Engineer: The target is sporulation protein YqfC from Bacillota, possibly just one domain of it: MLLIDKNQLFVKDYKEILMMDQNLFKIQMDQYCLCVRGEKLEIYYYDQNEIRLNGHVKVIEYDENRV

The starting design is a minibinder of 94 residues: DKMAREAERMIRQYEEELAGMSSEEAKDVAKFAIEVAKIIRDKMKAAKSQRSKNRFAQLLQKLSNAYSKAMANPGKYAEFFKEAFKIKELALNN

Structure prediction before any mutation:
Amino acid sequence: MLLIDKNQLFVKDYKEILMMDQNLFKIQMDQYCLCVRGEKLEIYYYDQNEIRLNGHVKVIEYDENRV
Amino acid sequence: DKMAREAERMIRQYEEELAGMSSEEAKDVAKFAIEVAKIIRDKMKAAKSQRSKNRFAQLLQKLSNAYSKAMANPGKYAEFFKEAFKIKELALNN
Repeated sequence: MLLIDKNQLFVKDYKEILMMDQNLFKIQMDQYCLCVRGEKLEIYYYDQNEIRLNGHVKVIEYDENRV
Repeated sequence: DKMAREAERMIRQYEEELAGMSSEEAKDVAKFAIEVAKIIRDKMKAAKSQRSKNRFAQLLQKLSNAYSKAMANPGKYAEFFKEAFKIKELALNN
């Protein structure tokens, strides 16, 4: 589940983190890979069920789920 | 721990990139990035509080950001070592 606010992104029920960068986060969801592109993206909270990002989110893309 | 697995993935990626590097300066950047990432990974696995886990995750991201900047611009190697050394100190002192 994805919750978007102007300067925040909450990603719930994620499976794995695949990339963390100030311009790009890649997060494996159950059946797709979530690509979050933006500026000054910062992780400020994570646990085993949720990731919370601050920053300017520009684009959110769904990618083919590949291993 | 999912963040610790990301740290392990980062380490493997940096090791693969290191093996393909020809520049001694780029190799030194990659080697230090690997060292710091391993410290953060081990600290994440040992962390017992959620606050500590979140702090190590933030340090891991800062390392990733610094490494990416250095790889995109060789003029940034000195900045990388300065930032990575600070990240290492913070990881060891937490």

Where do they meet?

Analyst: Binder helices 1 and 3 lie against the target's strands and adjoining loops, from Tyr14 to Phe25 and from Leu41 to Gln48. All the structures and binding outcomes here are computed predictions, not measurements.

Engineer: With the start as the parent sequence, what does K2R do?

Analyst: Binder Lys2, in helix 1, rests against target Tyr14 and Lys15 and hydrogen-bonds to the backbones of Tyr14 and Gln48. With arginine, the modelled interaction gets far weaker, and no reliable pose emerges. Since the charge is unchanged, the broader tip may fit poorly.

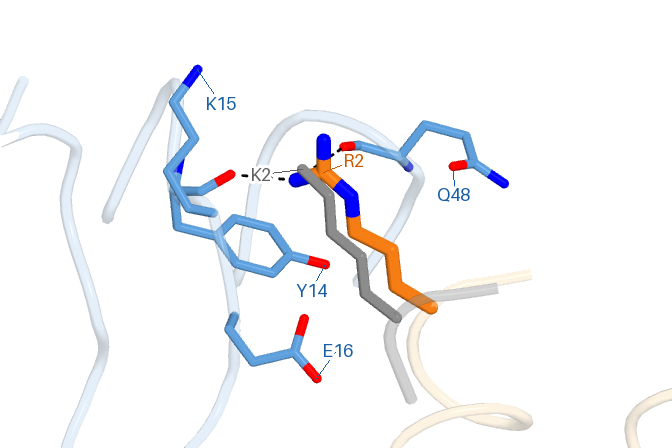
K2R beside target Tyr14, Lys15, Glu16 and Gln48, with the old side chain gray, the new one orange and target residues blue. Throughout, dashed lines are the polar contacts of just the one model drawn; the text follows the consensus of the predictions, so the two can differ.

Engineer: And N65D, in helix 3?

Analyst: Binder Asn65 touches target Gln22 and hydrogen-bonds to its backbone. Predicted binding stays about level, so the parent sequence stands. Aspartate keeps both contacts and also meets target Asp21, where the like charge seems tolerated.

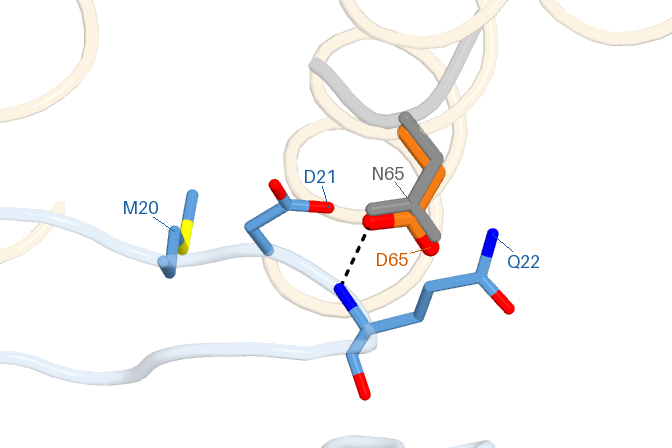
N65D with target Met20, Asp21 and Gln22.

Engineer: What about R9L?

Analyst: Binder Arg9, in helix 1, forms a salt bridge with target Glu16 and a hydrogen bond to the Ile17 backbone. This mutant has a weaker modelled interaction and cannot be placed with confidence. Leucine's side chain can make neither polar link, which probably explains the loss.

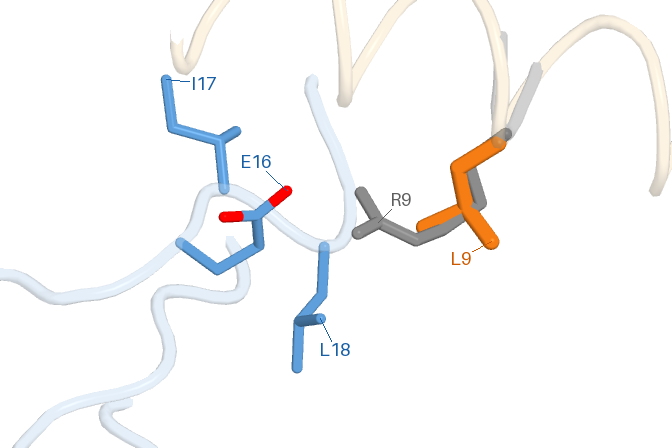
R9L with target Glu16, Ile17 and Leu18.

Engineer: How does M3Q fare?

Analyst: Binder Met3, in helix 1, nestles against target Ile17, Met20 and Tyr46. The computed interaction weakens sharply, leaving the pose uncertain. Glutamine is similar in length, but its polar amide likely suits this greasy patch poorly.

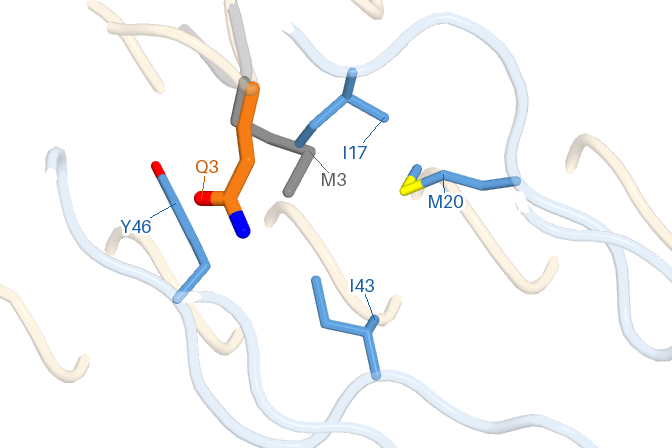
M3Q laid onto the earlier design's pose, with target Ile17, Met20, Ile43 and Tyr46.

Engineer: And R5Y, on the same helix?

Analyst: Binder Arg5 makes a salt bridge with target Glu16. Tyrosine weakens the modelled interaction, and there is no dependable pose to inspect. Losing the charge pair is a plausible cause.

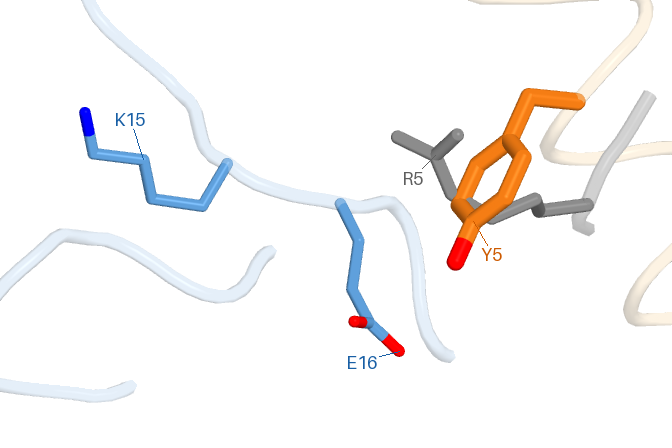
R5Y with target Lys15 and Glu16.

Engineer: What happens with E6V?

Analyst: Binder Glu6, also in helix 1, lies against target Ile17 and Met20. The modelled interaction gets far stronger, and this mutant becomes the parent sequence. Valine touches the same residues, probably sparing the cost of burying a charge against nonpolar side chains. Elsewhere, binder Asn54 gains contact with target Tyr44, and binder Asn65 with target Asp21.

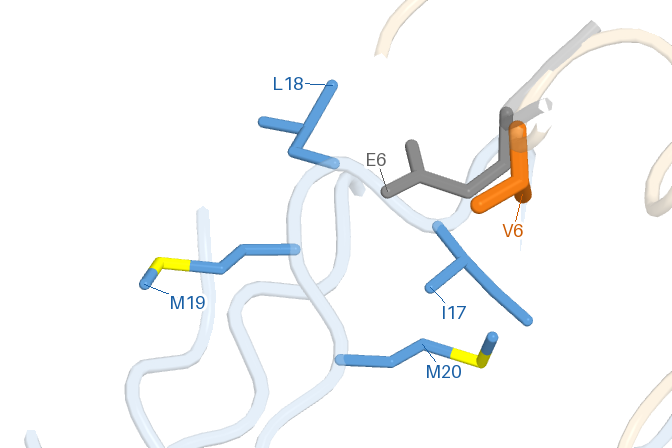
E6V with target Ile17, Leu18, Met19 and Met20.

Engineer: What does K2N do on that background?

Analyst: Binder Lys2 still links the backbones of target Tyr14 and Gln48. Predicted binding weakens, so lysine stays. Asparagine hydrogen-bonds to target Tyr14 and the Asp47 backbone but loses Lys15 and Gln48, perhaps because it is too short to span the same gap.

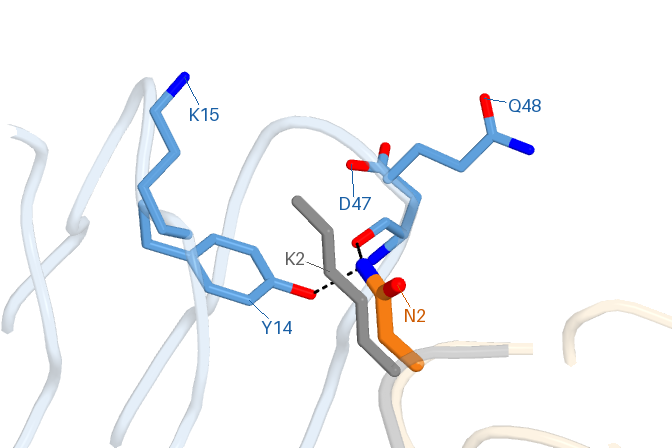
K2N with target Tyr14, Lys15, Asp47 and Gln48.

Engineer: And K69D?

Analyst: Binder Lys69, in helix 3, only grazes target Gln22. Here the modelled interaction strengthens, and the mutation joins the parent sequence. Aspartate hydrogen-bonds to Gln22, which may account for the gain, although binder Arg9 loses its bond to target Ile17 and binder Asn65 its contact with target Asp21.

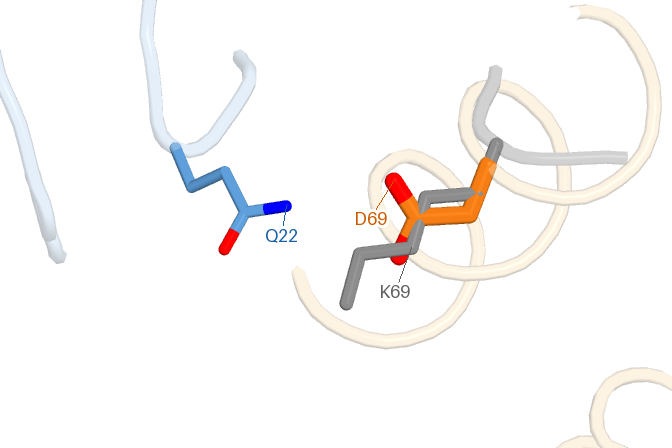
K69D with target Gln22.

Engineer: What about F85R, in helix 4?

Analyst: Binder Phe85 has no lasting contact with the target. The computed interaction is essentially unchanged, and the mutation is left out. Arginine makes no lasting contact either, presumably being too far from the site.

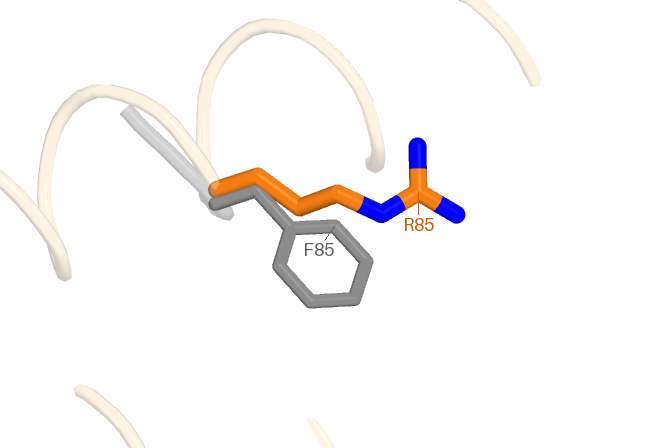
F85R, with no target residue close enough to be drawn.

Engineer: How does Q61W compare?

Analyst: Binder Gln61, in helix 3, sits against target Met20, Phe25, Glu42 and Ile43 and hydrogen-bonds to the Leu41 and Ile43 backbones. Predicted strength holds about steady, so glutamine remains. Tryptophan spreads onto target Asp21, Gln22 and Leu41 but gives up the Ile43 bond. Binder Gln58 gains a hydrogen bond to target Glu42, while binder Asp69 loses its bond to Gln22. The gains and losses may cancel.

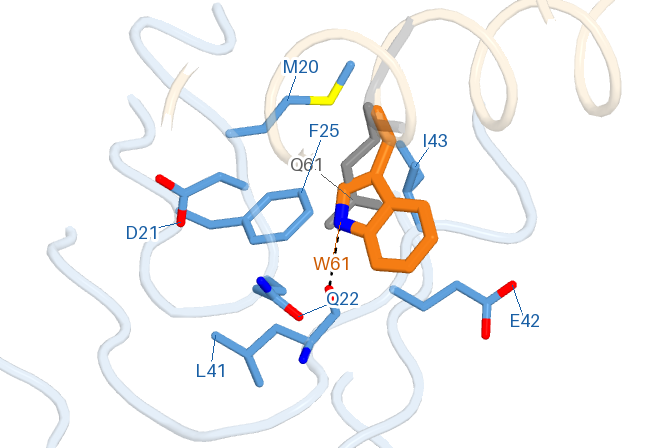
Q61W with target Met20, Asp21, Gln22, Phe25, Leu41, Glu42 and Ile43.

Engineer: And K2H?

Analyst: Binder Lys2 touches target Tyr14, Lys15 and Gln48, with its hydrogen bonds to the backbone in place. The modelled interaction comes out weaker. Histidine bonds to target Tyr14 and leans on Glu16, Ile17 and Tyr46, and several other contacts shift. Taken together, the mutants here suggest that lysine's slender chain and compact charged tip suit those backbone groups best.

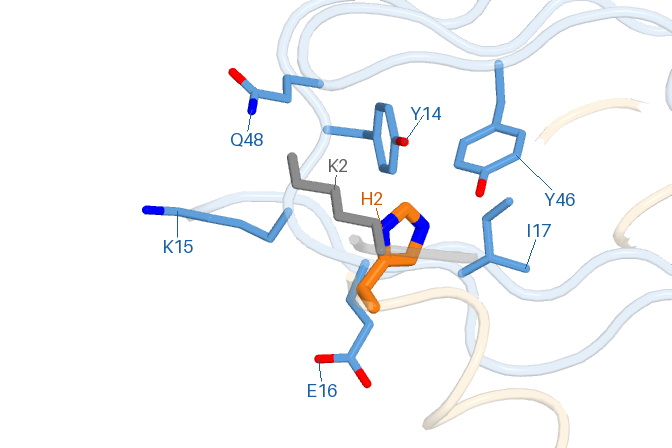
K2H with target Tyr14, Lys15, Glu16, Ile17, Tyr46 and Gln48.

Engineer: What does V6M do?

Analyst: Binder Val6 covers target Ile17 and Met20. There is little change in predicted binding, and valine is kept. Methionine touches target Ile17, Leu18 and Met19, and binder Arg9 regains its bond to the Ile17 backbone. The position seems to accept more than one nonpolar shape.

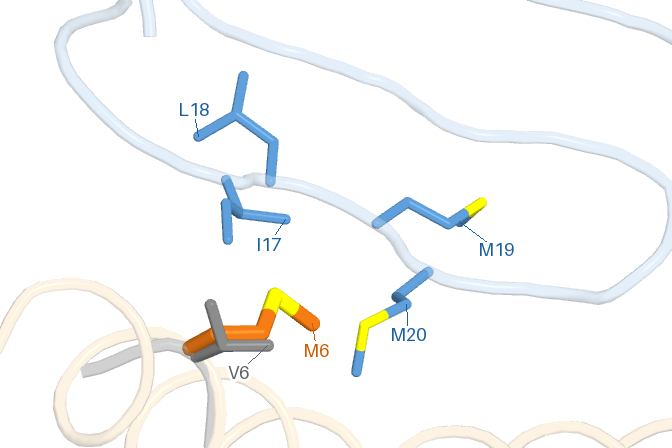
V6M with target Ile17, Leu18, Met19 and Met20.

Engineer: And M44I, in helix 2?

Analyst: Binder Met44 makes no consistent contact with the target. The modelled interaction gets stronger, making this mutant the parent sequence. Isoleucine only brushes target Tyr46, so the contacts do not explain the gain. An effect on the binder's own helix packing is possible.

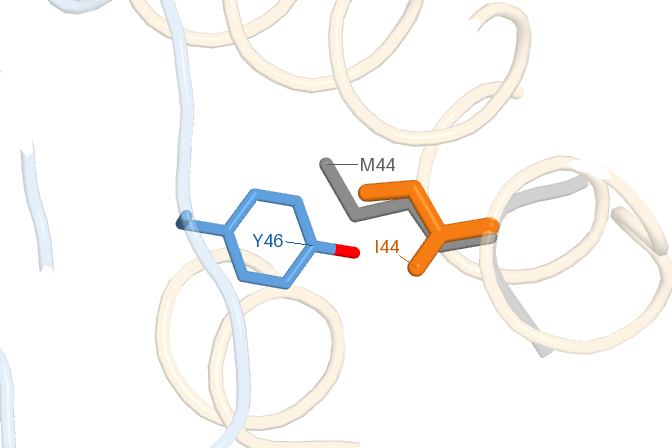
M44I with target Tyr46.

Engineer: What about Q61S?

Analyst: Binder Gln61 now touches target Met20, Phe25 and Ile43 and still bonds to the Leu41 and Ile43 backbones. Serine makes the computed interaction weaker. It touches target Met20 and Glu42 and keeps the Ile43 bond, but loses Phe25 and Leu41, amid shifts elsewhere. Glutamine and tryptophan both reach those residues, so reach probably matters.

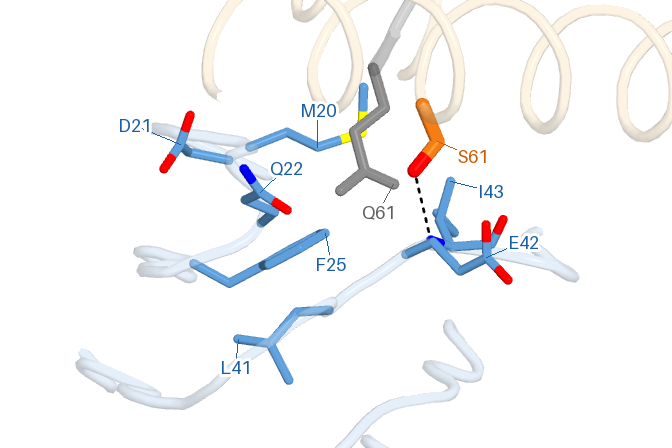
Q61S with target Met20, Phe25, Leu41, Glu42 and Ile43 among the residues drawn.

Engineer: How does N65M fare?

Analyst: Binder Asn65 still touches target Gln22 and bonds to its backbone. The prediction is a weaker interaction. Methionine lies against target Asp21 and Gln22 without that bond, and binder Val6 loses target Met20, among other changes. Aspartate keeps the bond and is tolerated, which points to the bond as the useful feature.

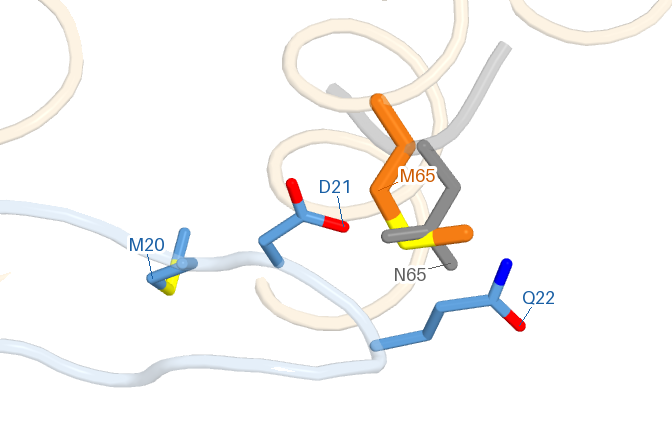
N65M with target Met20, Asp21 and Gln22.

Engineer: And L60M?

Analyst: Binder Leu60, in helix 3, presses against target Met20. Modelled binding weakens with this mutation. Methionine still touches Met20, while binder Asn54 loses target Tyr44. The contacts offer no clear cause, though the more flexible chain may fit less snugly.

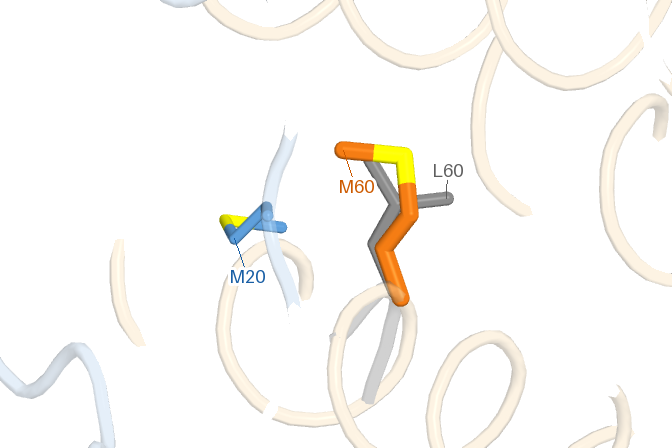
L60M with target Met20.

Engineer: What happens with I44L?

Analyst: Binder Ile44 has only a glancing contact with target Tyr46. The modelled interaction is about the same, so isoleucine stays. Leucine's contact is just as marginal, and either branched side chain seems to serve.

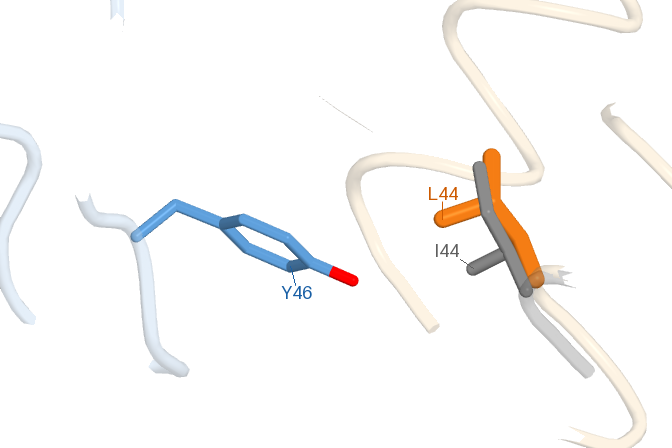
I44L with target Tyr46.

Engineer: Which design ranks best overall?

Analyst: It is E6V/M44I/K69D, with a confidently predicted interface and a far stronger modelled interaction than the start: DKMARVAERMIRQYEEELAGMSSEEAKDVAKFAIEVAKIIRDKIKAAKSQRSKNRFAQLLQKLSNAYSDAMANPGKYAEFFKEAFKIKELALNN

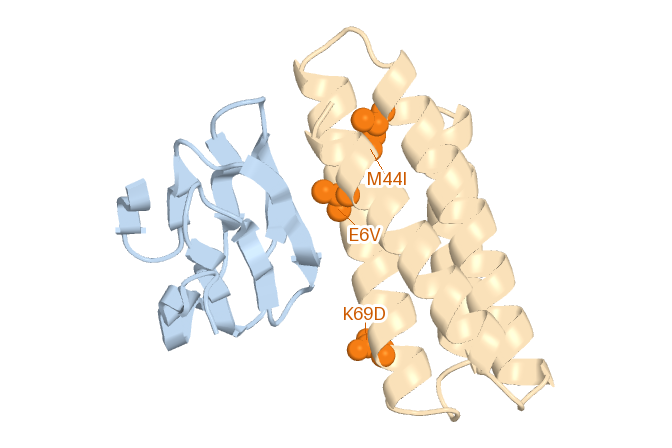
The whole final complex, with the target pale blue, the binder pale orange and the side chains that differ from the start as orange spheres.

Engineer: So what does this target want from a binder?

Analyst: The predictions favor nonpolar side chains over target Ile17, Met20 and Tyr46: methionine at binder position 3, valine or methionine at 6, and leucine at 60. Beside that patch, they favor binder Lys2 for reaching the backbones of target Tyr14 and Gln48, and binder Arg5 for pairing with target Glu16. Arginine is also preferred to leucine at position 9, though in the final design it rests on target Leu18 instead of making its original polar links.

Along helix 3, the favored design hydrogen-bonds to the target's backbone through binder Gln50, Asn54, Gln58, Gln61, Ser64 and Asn65. Of these, the mutants probe only 61, which appears to need enough length to reach target Phe25 and Leu41, and 65, which appears to need a polar group for the Gln22 backbone. At the margins, the predictions favor isoleucine or leucine at 44 and aspartate over lysine at 69, although Asp69 is not among the final design's steady contacts.

They argue against glutamine at 3 or glutamate at 6 facing the nonpolar patch, against removing the arginines at 5 and 9, and against serine at 61 or methionine at 65. Even conservative swaps deserve caution, since K2R and L60M both weaken predicted binding.